The target was thioredoxin from Gammaproteobacteria.

Target sequence: MRIKHLLSIGLLLLLSVQTHGETAIPADLLSEIRSAAKTSEGDIIYIDFWASWCKPCRKSFPWMNAMHKKYQTRGFKVLAVNVDKERALADKFLKNTPTEFPIFYDPEGRLAKAFKLQGMPSSFMIDDKGQILSAHKGFFESRTPSYEKEIQSLLTQYLPTRQSSTKKRASR

Starting nanobody, numbered sequentially along the chain: EVQLVESGGGLVQAGGSLRLSCAASGSIKDYFNIGWYRQAPGKQRVVVASIIFAIFIYYSNSVKGRFTISRDNAKNTVYLQMNSLKPEDTAVYYCWLRDSGGEDYWGQGTQVTVSS

The two are predicted to dock like this:
Amino acid sequence: MRIKHLLSIGLLLLLSVQTHGETAIPADLLSEIRSAAKTSEGDIIYIDFWASWCKPCRKSFPWMNAMHKKYQTRGFKVLAVNVDKERALADKFLKNTPTEFPIFYDPEGRLAKAFKLQGMPSSFMIDDKGQILSAHKGFFESRTPSYEKEIQSLLTQYLPTRQSSTKKRASR
Amino acid sequence: EVQLVESGGGLVQAGGSLRLSCAASGSIKDYFNIGWYRQAPGKQRVVVASIIFAIFIYYSNSVKGRFTISRDNAKNTVYLQMNSLKPEDTAVYYCWLRDSGGEDYWGQGTQVTVSS
């Protein structure tokens, strides 16, 4: 018998995971994210981390505006998280960068730390329970069709959750 | 460009187990986003389990507690341990890697069929 038999199921779960086999954004931070993004139960939230000193970060904003416009009524919300320590730097960046989605200012790095941010730009998709469903580092215009296909796939996969929540509200 | 080959699929009775393997043609340690998707007949391909940025583990609600994703960078292999299988787990399972810039690489898929 190789130690591998013991590692396939129980040992890996018991030794490597102390969060019930999954990772999620802490509840207090998730509440702030949901409030800022104005989410409903079942929404998918696209989180974009950016800074004023990050020139390639600007490239994603036109695409994020388009995705916000296209999917906001279908359970998709965009939240752009700024990591500048000085608000004035973020404001200068935004002055010439049309934005139709909310900005969350994270000067103390609480969200960046929770997402274990390793570089910029970085984007994450999370569910309404704070589970990270998807992420990519960088933003490449040539790959936006595949980014959008992923949005569509997650919205479809989460449709039963949104429909269940809608039925609860409607039945009252 | 990496190539991915899945194995370990097949026919299994409900309640049974399977372990899927995905062998990569080259090093996978620089692919921080790995996962397993599945496509049931007549449905879209959906994520089942993933490791995002090497540290965030996700499981879809339908497989939580039953499936476990893992990776072995030394063997350039990604695994999916599937326990307590149900007929609704019947699908083609695809191995997936995403590079840091968001480009996806897919295997050919392996059929999993769970009979009641």
């Amino acid at each position: 018998m190789r130690i591998k038999h013991l590692l396939s199921i129980g040992l890996l779960l018991l030794l490597s995971v102390q969060t019930h086999g999954e990772t999620a954004i802490p509840a207090d931070l998730l509440s702030e994210i949901r409030s800022a993004a104005k989410t409903s139960e079942g929404d998918i939230i696209y989180i974009d981390f950016w800074a004023s000193w990050c020139k390639p970060c600007r490239k994603s904003f036109p695409w994020m505006n388009a995705m916000h416009k296209k999917y906001q009524t279908r359970g998709f919300k965009v939240l752009a998280v700024n990591v500048d320590k000085e608000r004035a730097l973020a404001d200068k960046f935004l002055k010439n960068t049309p934005t139709e989605f909310p900005i969350f200012y994270d000067p103390e790095g609480r969200l960046a730390k929770a997402f274990k941010l390793q570089g910029m730009p970085s984007s994450f998709m999370i569910d309404d329970k704070g589970q990270i469903l998807s992420a990519h580092k960088g933003f490449f215009e040539s790959r936006t069709p595949s980014y959008e296909k992923e949005i569509q796939s997650l919205l479809t996969q989460y449709l039963p959750t949104r429909q269940s929540s809608t039925k609860k509200r409607a039945s009252r | 460009e990496v190539q991915l080959v899945e194995s370990g699929g097949g026919l299994v009775q409900a309640g049974g187990s399977l372990r899927l393997s995905c062998a990569a043609s080259g090093s996978i340690k620089d692919y921080f986003n790995i996962g397993w998707y599945r496509q049931a007949p007549g449905k879209q391909r959906v994520v089942v389990a993933s490791i995002i940025f090497a540290i965030f583990i996700y499981y879809s609600n339908s497989v939580k507690g039953r499936f476990t994703i893992s990776r072995d960078n030394a063997k350039n292999t990604v695994y999916l341990q599937m326990n307590s299988l149900k007929p609704e787990d019947t699908a083609v399972y695809y191995c997936w890697l995403r590079d840091s810039g968001g480009e996806d690489y897919w295997g050919q898929g392996t059929q999993v069929t769970v009979s009641s």

Every structure and outcome here reflects how a prediction model saw the interface, and none was measured at the bench.

The first mutant had valine in place of Ile57, a CDR2 residue whose backbone hydrogen-bonded to the target's Thr23. It was predicted to bind more tightly and became the baseline. Val57 kept those bonds and also settled against target Gly21 and Glu22, so the shorter branched side chain may have fitted more easily beside this stretch of chain.

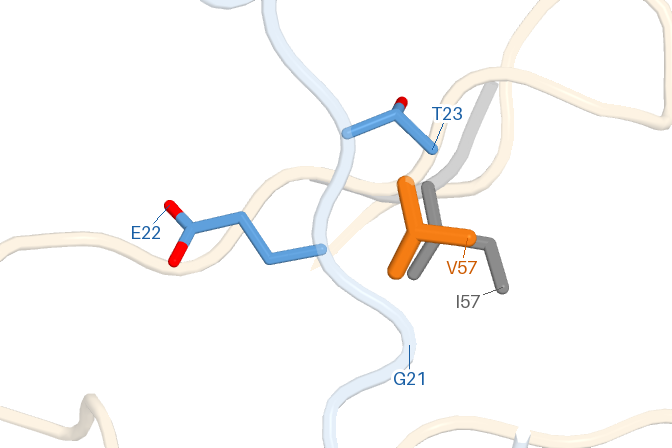
Valine (orange) in place of Ile57 (gray), with target Gly21, Glu22 and Thr23 in blue. These views use one predicted model apiece and draw its polar contacts as dashes; the description keeps to bonds found in a majority of the models.

Valine in place of Phe53 was then paired with leucine in place of Tyr58, both in CDR2. Phe53 had rested on target Phe124, Ala135 and His136, while Tyr58 lay against Gln131 and Leu133 and hydrogen-bonded to Tyr158. The pair made a poorer predicted binder and was dropped. The model could not place it reliably, so its contacts were unknown, though losing either ring could have cost packing.

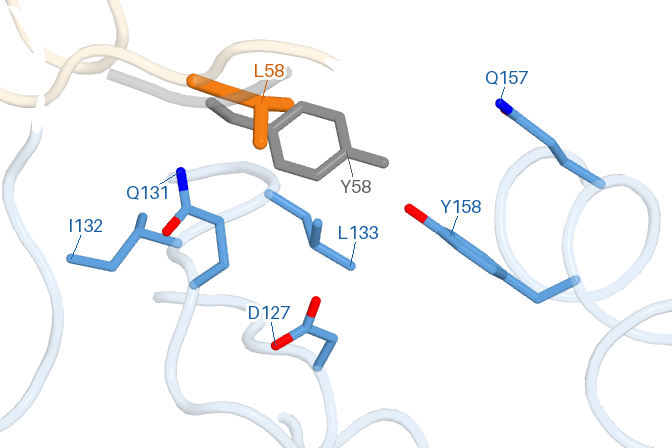
Leucine in place of Tyr58, with target Gln131, Leu133 and Tyr158.

Methionine in place of Phe53 came on its own, removing the ring that met target Phe124, Ala135 and His136. The modelled interaction got much stronger, and this became the baseline. Met53 still touched Phe124 and Ala135 and now reached Lys116 and Gln118. Nearby, binder Phe32 gained packing on Ala135 and His136, and binder Asn33 bonded to the Ala135 backbone, although Ile52 lost touch with that alanine. A flexible hydrophobic chain probably followed this surface better than a rigid ring and let CDR1 settle in.

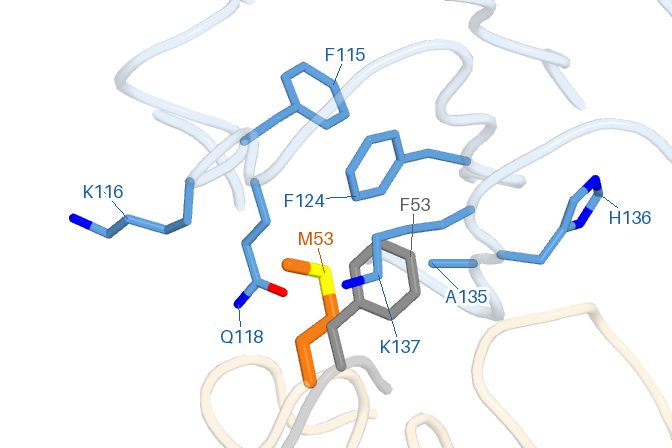
Methionine in place of Phe53, with target Lys116, Gln118, Phe124 and Ala135.

The next mutant combined leucine in place of Phe32, tyrosine in place of Phe56, isoleucine in place of Val57 and glutamate in place of Asp104. On the target, Phe32 had covered Ala135 through Lys137, Phe56 had met Phe115, Lys116 and Ile132, Val57 had run along His20 through Thr23, and Asp104 had grazed Ser146. By the model, it was far less likely to bind, and it was discarded. Leu32 held no lasting contact, Ile57 lost the Thr23 bonds, and binder Asn33 lost its bond to Ala135. Tyr56 bonded to the Phe115 backbone but packed only on Ile132. Both CDR1 and CDR2 seemed to loosen, with no single culprit.

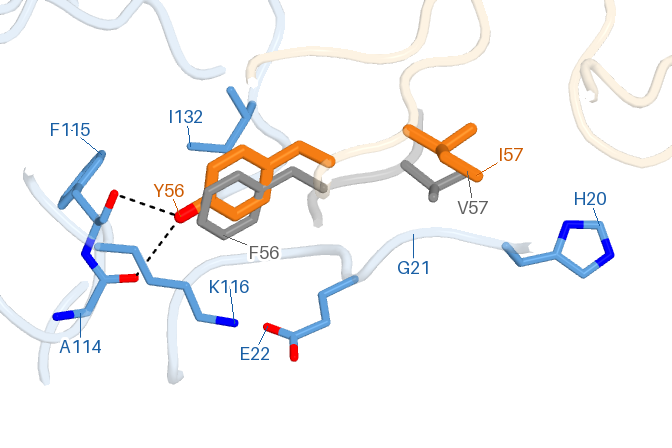
Tyrosine in place of Phe56 and isoleucine in place of Val57, with target His20, Phe115, Lys116 and Ile132.

Glutamate in place of Phe32 and arginine in place of Val57 put charges where the binder had packed on target Ala135 through Lys137 and His20 through Glu22, respectively. This was predicted to be very damaging, and the baseline stood. Glu32 bonded to the Lys137 backbone but left Ala135, and Arg57 retained only its backbone bonds to Thr23. Binder Met53 also shifted from Lys116, Gln118 and Phe124 to Lys137. The new polar contact apparently could not repay the lost packing.

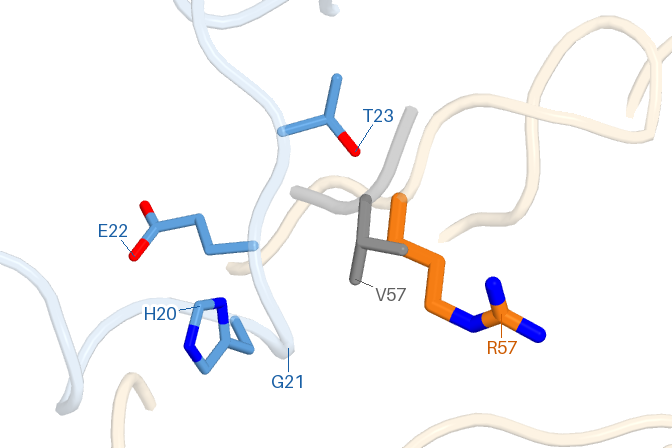
Arginine in place of Val57, with target His20 through Thr23.

Tyrosine in place of Phe32 added a hydroxyl to the CDR1 ring lying over target Ala135, His136 and Lys137. It was predicted to be tolerated, with no real gain, so Phe32 stayed. Tyr32 covered the same residues, suggesting that the ring did the work and the hydroxyl had room.

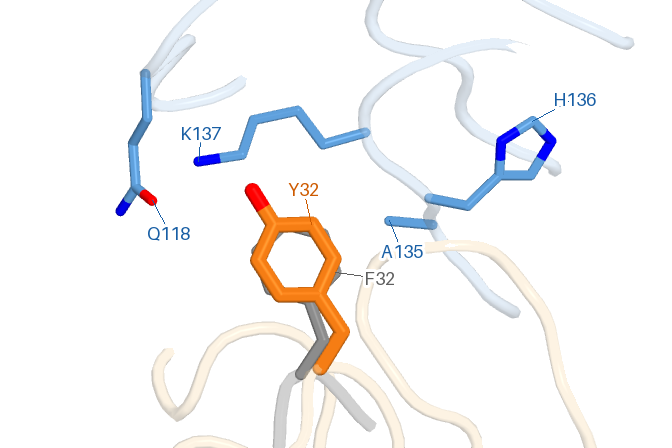
Tyrosine in place of Phe32, with target Gln118 and Ala135 through Lys137.

Phenylalanine in place of Ile52 enlarged a CDR2 side chain that sat against target Ile132, Leu133 and Ser134. The mutant was predicted to bind far more weakly and was set aside. No dependable bound arrangement emerged. Perhaps the ring was too bulky for a position so close to the target's strand.

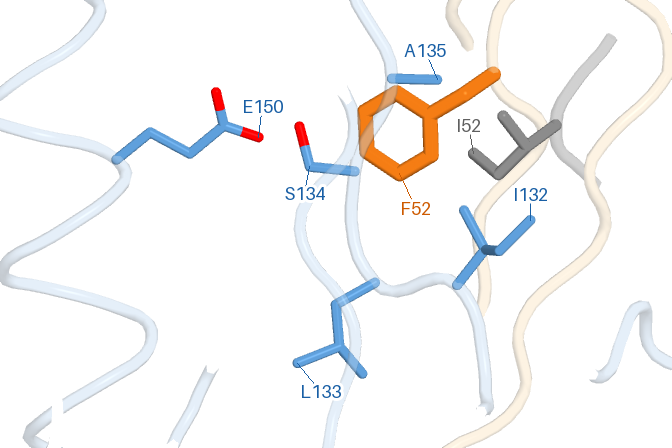
Phenylalanine in place of Ile52, with target Ile132 through Ala135 and Glu150.

Glycine in place of Ser50 in CDR2 came with arginine in place of Gly102 in CDR3. Ser50 had only brushed target Leu133, and Gly102 had skimmed His136, Arg143 and Ser146. Together they were predicted to be advantageous, and both entered the baseline. Gly50 made no persistent contact, but Arg102 lay on target Phe140 and bonded through its backbone to Arg143. The salt bridge to Arg143 passed from binder Asp99 to Asp104, and binder Arg98 gained a bond to the Ala135 backbone. Closer engagement of CDR3 was a plausible cause, though neither substitution was tested alone.

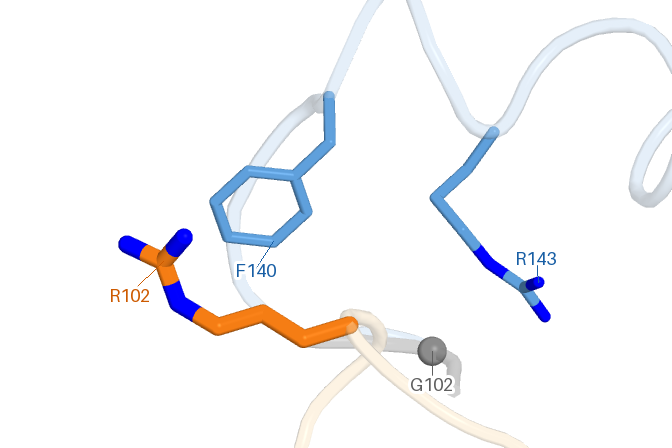
Arginine in place of Gly102, with the old binder laid onto the new pose beside target Phe140 and Arg143.

Threonine in place of Val57 was combined with phenylalanine in place of Gly101. Val57 had touched target Gly21 and Glu22 and bonded to Thr23, while the Gly101 backbone had bonded to Tyr147. The modelled interaction got much weaker, and neither was kept. Thr57 made only glancing contact, Phe101 leaned on target Arg143 without the Tyr147 bond, and binder Ser100 lost its backbone pairing with Lys137. Both loops appeared to have been unseated.

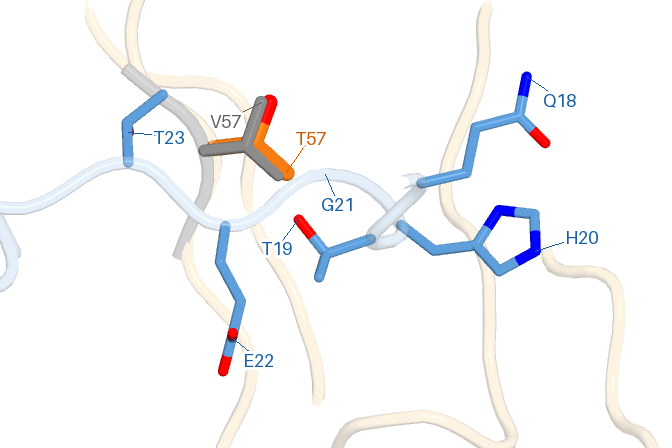
Threonine in place of Val57, with target Gln18 through Thr23.

Another mutant carried serine in place of Lys29, tyrosine in place of Phe56, threonine in place of Val57 and aspartate in place of Ser100. Lys29 had no regular partner on the target, whereas Phe56 had met Phe115, Lys116 and Ile132, Val57 had lined Gly21 through Thr23, and Ser100 had paired with Lys137. It was a far poorer predicted binder and was abandoned. Without a trustworthy model of the complex, the contacts could not explain why.

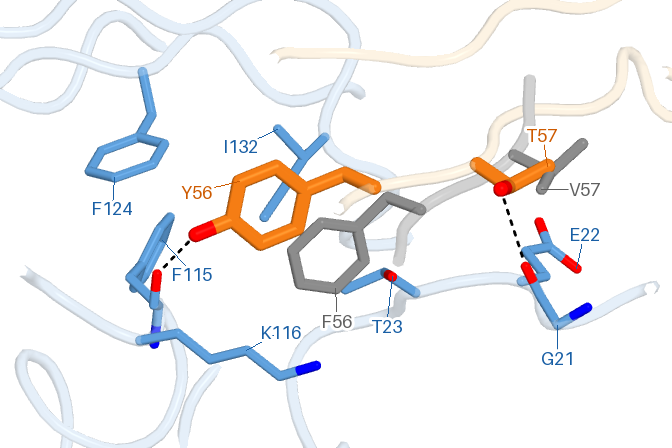
Tyrosine in place of Phe56 and threonine in place of Val57, with target Gly21 through Thr23, Phe115, Lys116 and Ile132.

Next came tyrosine in place of Phe32, phenylalanine in place of Tyr58, phenylalanine in place of Gly101 and glycine in place of Arg102. On the target, Phe32 had covered Ala135 through Lys137, and Tyr58 had contacted Gln131, Leu133 and Tyr158. Gly101 had bonded to Tyr147, and Arg102 had engaged Phe140 and Arg143. This mutant was more likely to bind, by the model, and the whole set joined the baseline.

Tyr32 now hydrogen-bonded to target Gln118, and Phe58 kept its packing without the Tyr158 bond. Phe101 lay on target Lys137 and Phe140, Gly102 hardly touched the surface, and binder Glu103 took over the salt bridge to Arg143. Unlike the earlier Phe101, this one had a glycine after it, which may have freed the loop to bring the ring to Phe140. The credit nevertheless belonged to the combination.

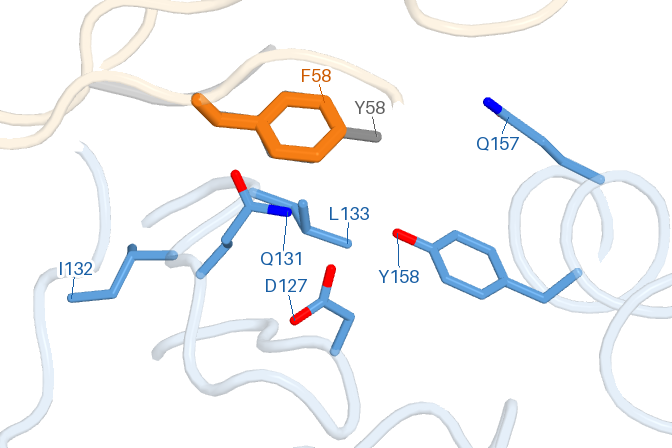
Phenylalanine in place of Tyr58, with target Gln131, Leu133 and Tyr158.

Phenylalanine in place of Arg98 changed the CDR3 residue that formed a salt bridge with target Glu150. The substitution was predicted to be severely damaging, so Arg98 remained. The model found no convincing way to seat the mutant, probably because a neutral ring could not stand in as the carboxylate's partner.

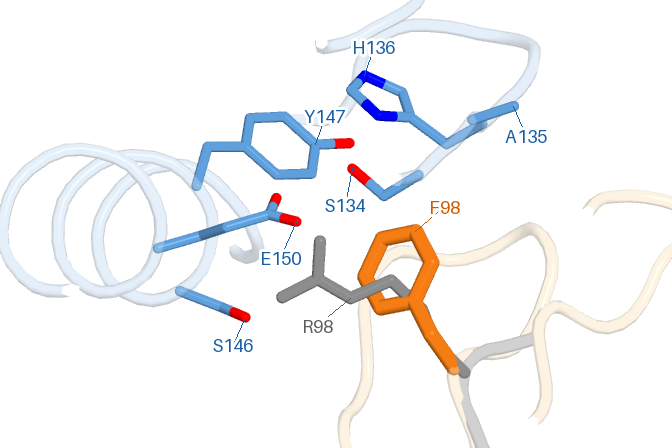
Phenylalanine in place of Arg98, laid onto the earlier design's pose beside target Ser134, His136 and Glu150.

Threonine in place of Val57 was then tried alone, in a baseline where the valine touched only target Glu22. Predicted binding was essentially unchanged, and Val57 was retained. Thr57 gave up that packing but made backbone bonds to Thr23, which looked like an even trade.

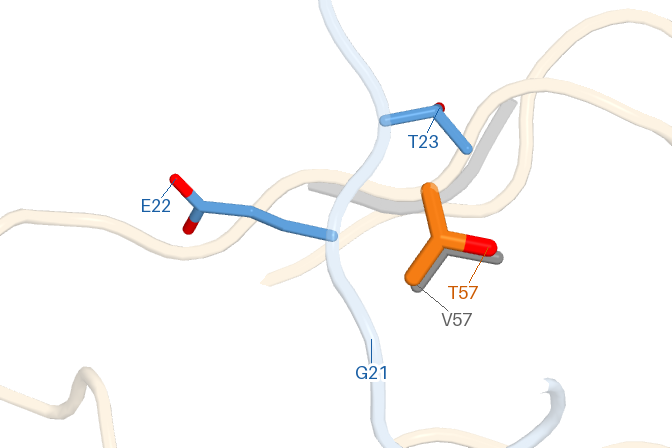
Threonine in place of Val57, with target Gly21, Glu22 and Thr23.

Methionine in place of Ile34 accompanied threonine in place of Val57 in the following mutant. Ile34, in CDR1, had no consistent target contact, and Val57 rested on Glu22. The pair was predicted to bind more weakly and was not adopted. Met34 stayed off the target, Thr57 engaged Gly21 and Thr23, and binder Ser100 lost its backbone bond to Lys137. Since threonine alone had been neutral, suspicion fell on Met34, which may have shifted the loops from within the nanobody.

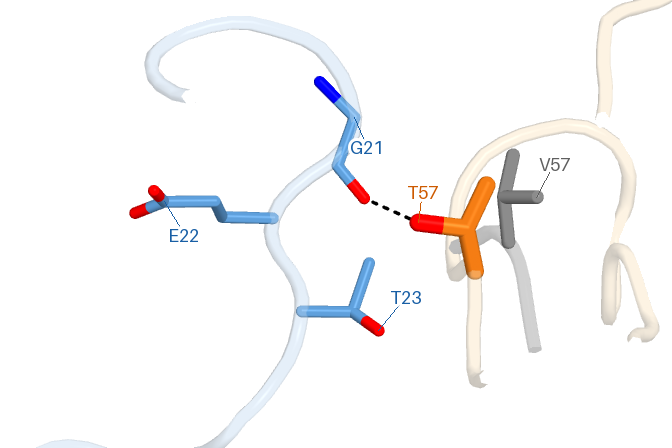
Threonine in place of Val57, beside target Gly21 through Thr23.

Serine in place of Tyr32, aspartate in place of Val57, asparagine in place of Tyr59 and leucine in place of Arg98 went in together. Tyr32 had contacted target Gln118, Ala135 and His136, and Val57 and Tyr59 had both leaned on Glu22. The Tyr59 backbone had also bonded to Gln131, and Arg98 had paired with Glu150. The model judged binding far less likely, and the baseline held. No reliable placement was found, but lost aromatic packing, the missing salt bridge and an acid near Glu22 could all have contributed.

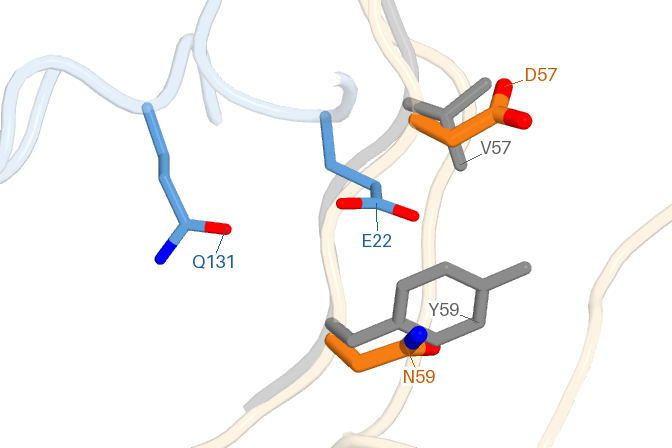
Aspartate in place of Val57 and asparagine in place of Tyr59, laid onto the earlier design's pose beside target Glu22 and Gln131.

A further mutant had methionine in place of Phe56, lysine in place of Arg98, arginine in place of Ser100 and glutamate in place of Asp104. Phe56 had sat on target Phe115, Lys116 and Ile132, Arg98 had bridged to Glu150, Ser100 had lain along Lys137, and Asp104 had grazed Ser146. The modelled interaction became far weaker, and the mutant was rejected. Met56 kept the old partners, Lys98 kept the salt bridge, and Arg100 kept the backbone bond to Lys137, though not the packing. Glu104, however, came close to target Glu150, and binder Val57 and Tyr59 left Glu22. Repulsion between Glu104 and Glu150 may have been part of the cost.

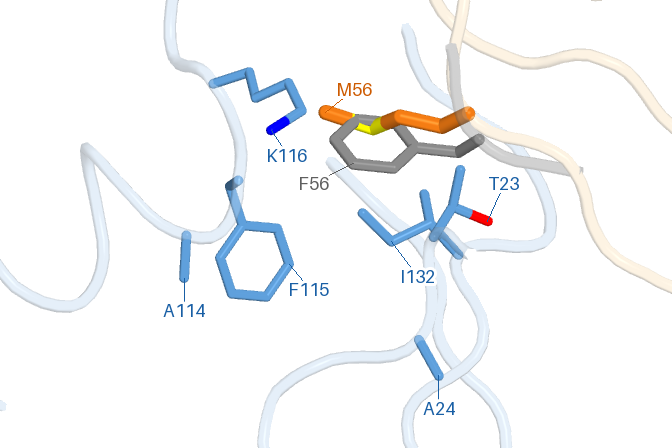
Methionine in place of Phe56, with target Thr23, Phe115, Lys116 and Ile132.

The best design overall differed from the start by Tyr32, Gly50, Met53, Val57, Phe58 and Phe101, and was a far better predicted binder, with a confidently modelled interface.

Its sequence: EVQLVESGGGLVQAGGSLRLSCAASGSIKDYYNIGWYRQAPGKQRVVVAGIIMAIFVFYSNSVKGRFTISRDNAKNTVYLQMNSLKPEDTAVYYCWLRDSFGEDYWGQGTQVTVSS

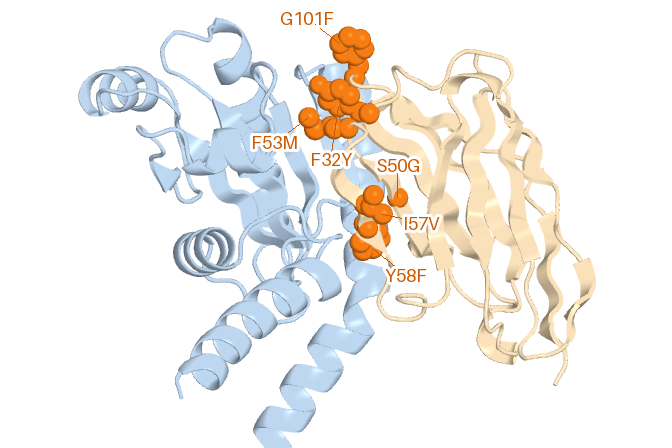
The whole final complex, with the target pale blue, the binder pale orange and the side chains that differ from the start as orange spheres.

Taken together, the predictions favored a binder that laid well-fitted hydrophobic side chains along the target from Gln131 to Lys137 and around Phe115 and Phe124. The clearest single gain was flexible methionine at binder position 53. Position 52 preferred isoleucine to a ring, and position 57 suited valine, with threonine tolerated when introduced alone. The better designs had phenylalanine or tyrosine at 32 and 58 and kept Phe56 and Tyr59, although other choices there were tested only in combination.

In CDR3, the predictions favored a positive charge at 98 facing target Glu150, backbone pairing between Ser100 and target Lys137, and an acid within reach of target Arg143. Both improved versions of this loop also covered target Phe140, using either Arg102 or Phe101 followed by glycine. By the model, the things to avoid were extra bulk at 52 and a hydrophobic residue at 98. Less certainly, since they came with other substitutions, it also disfavored a nonaromatic residue at 32, a charge at 57, methionine at 34 and a longer acid at 104 approaching target Glu150.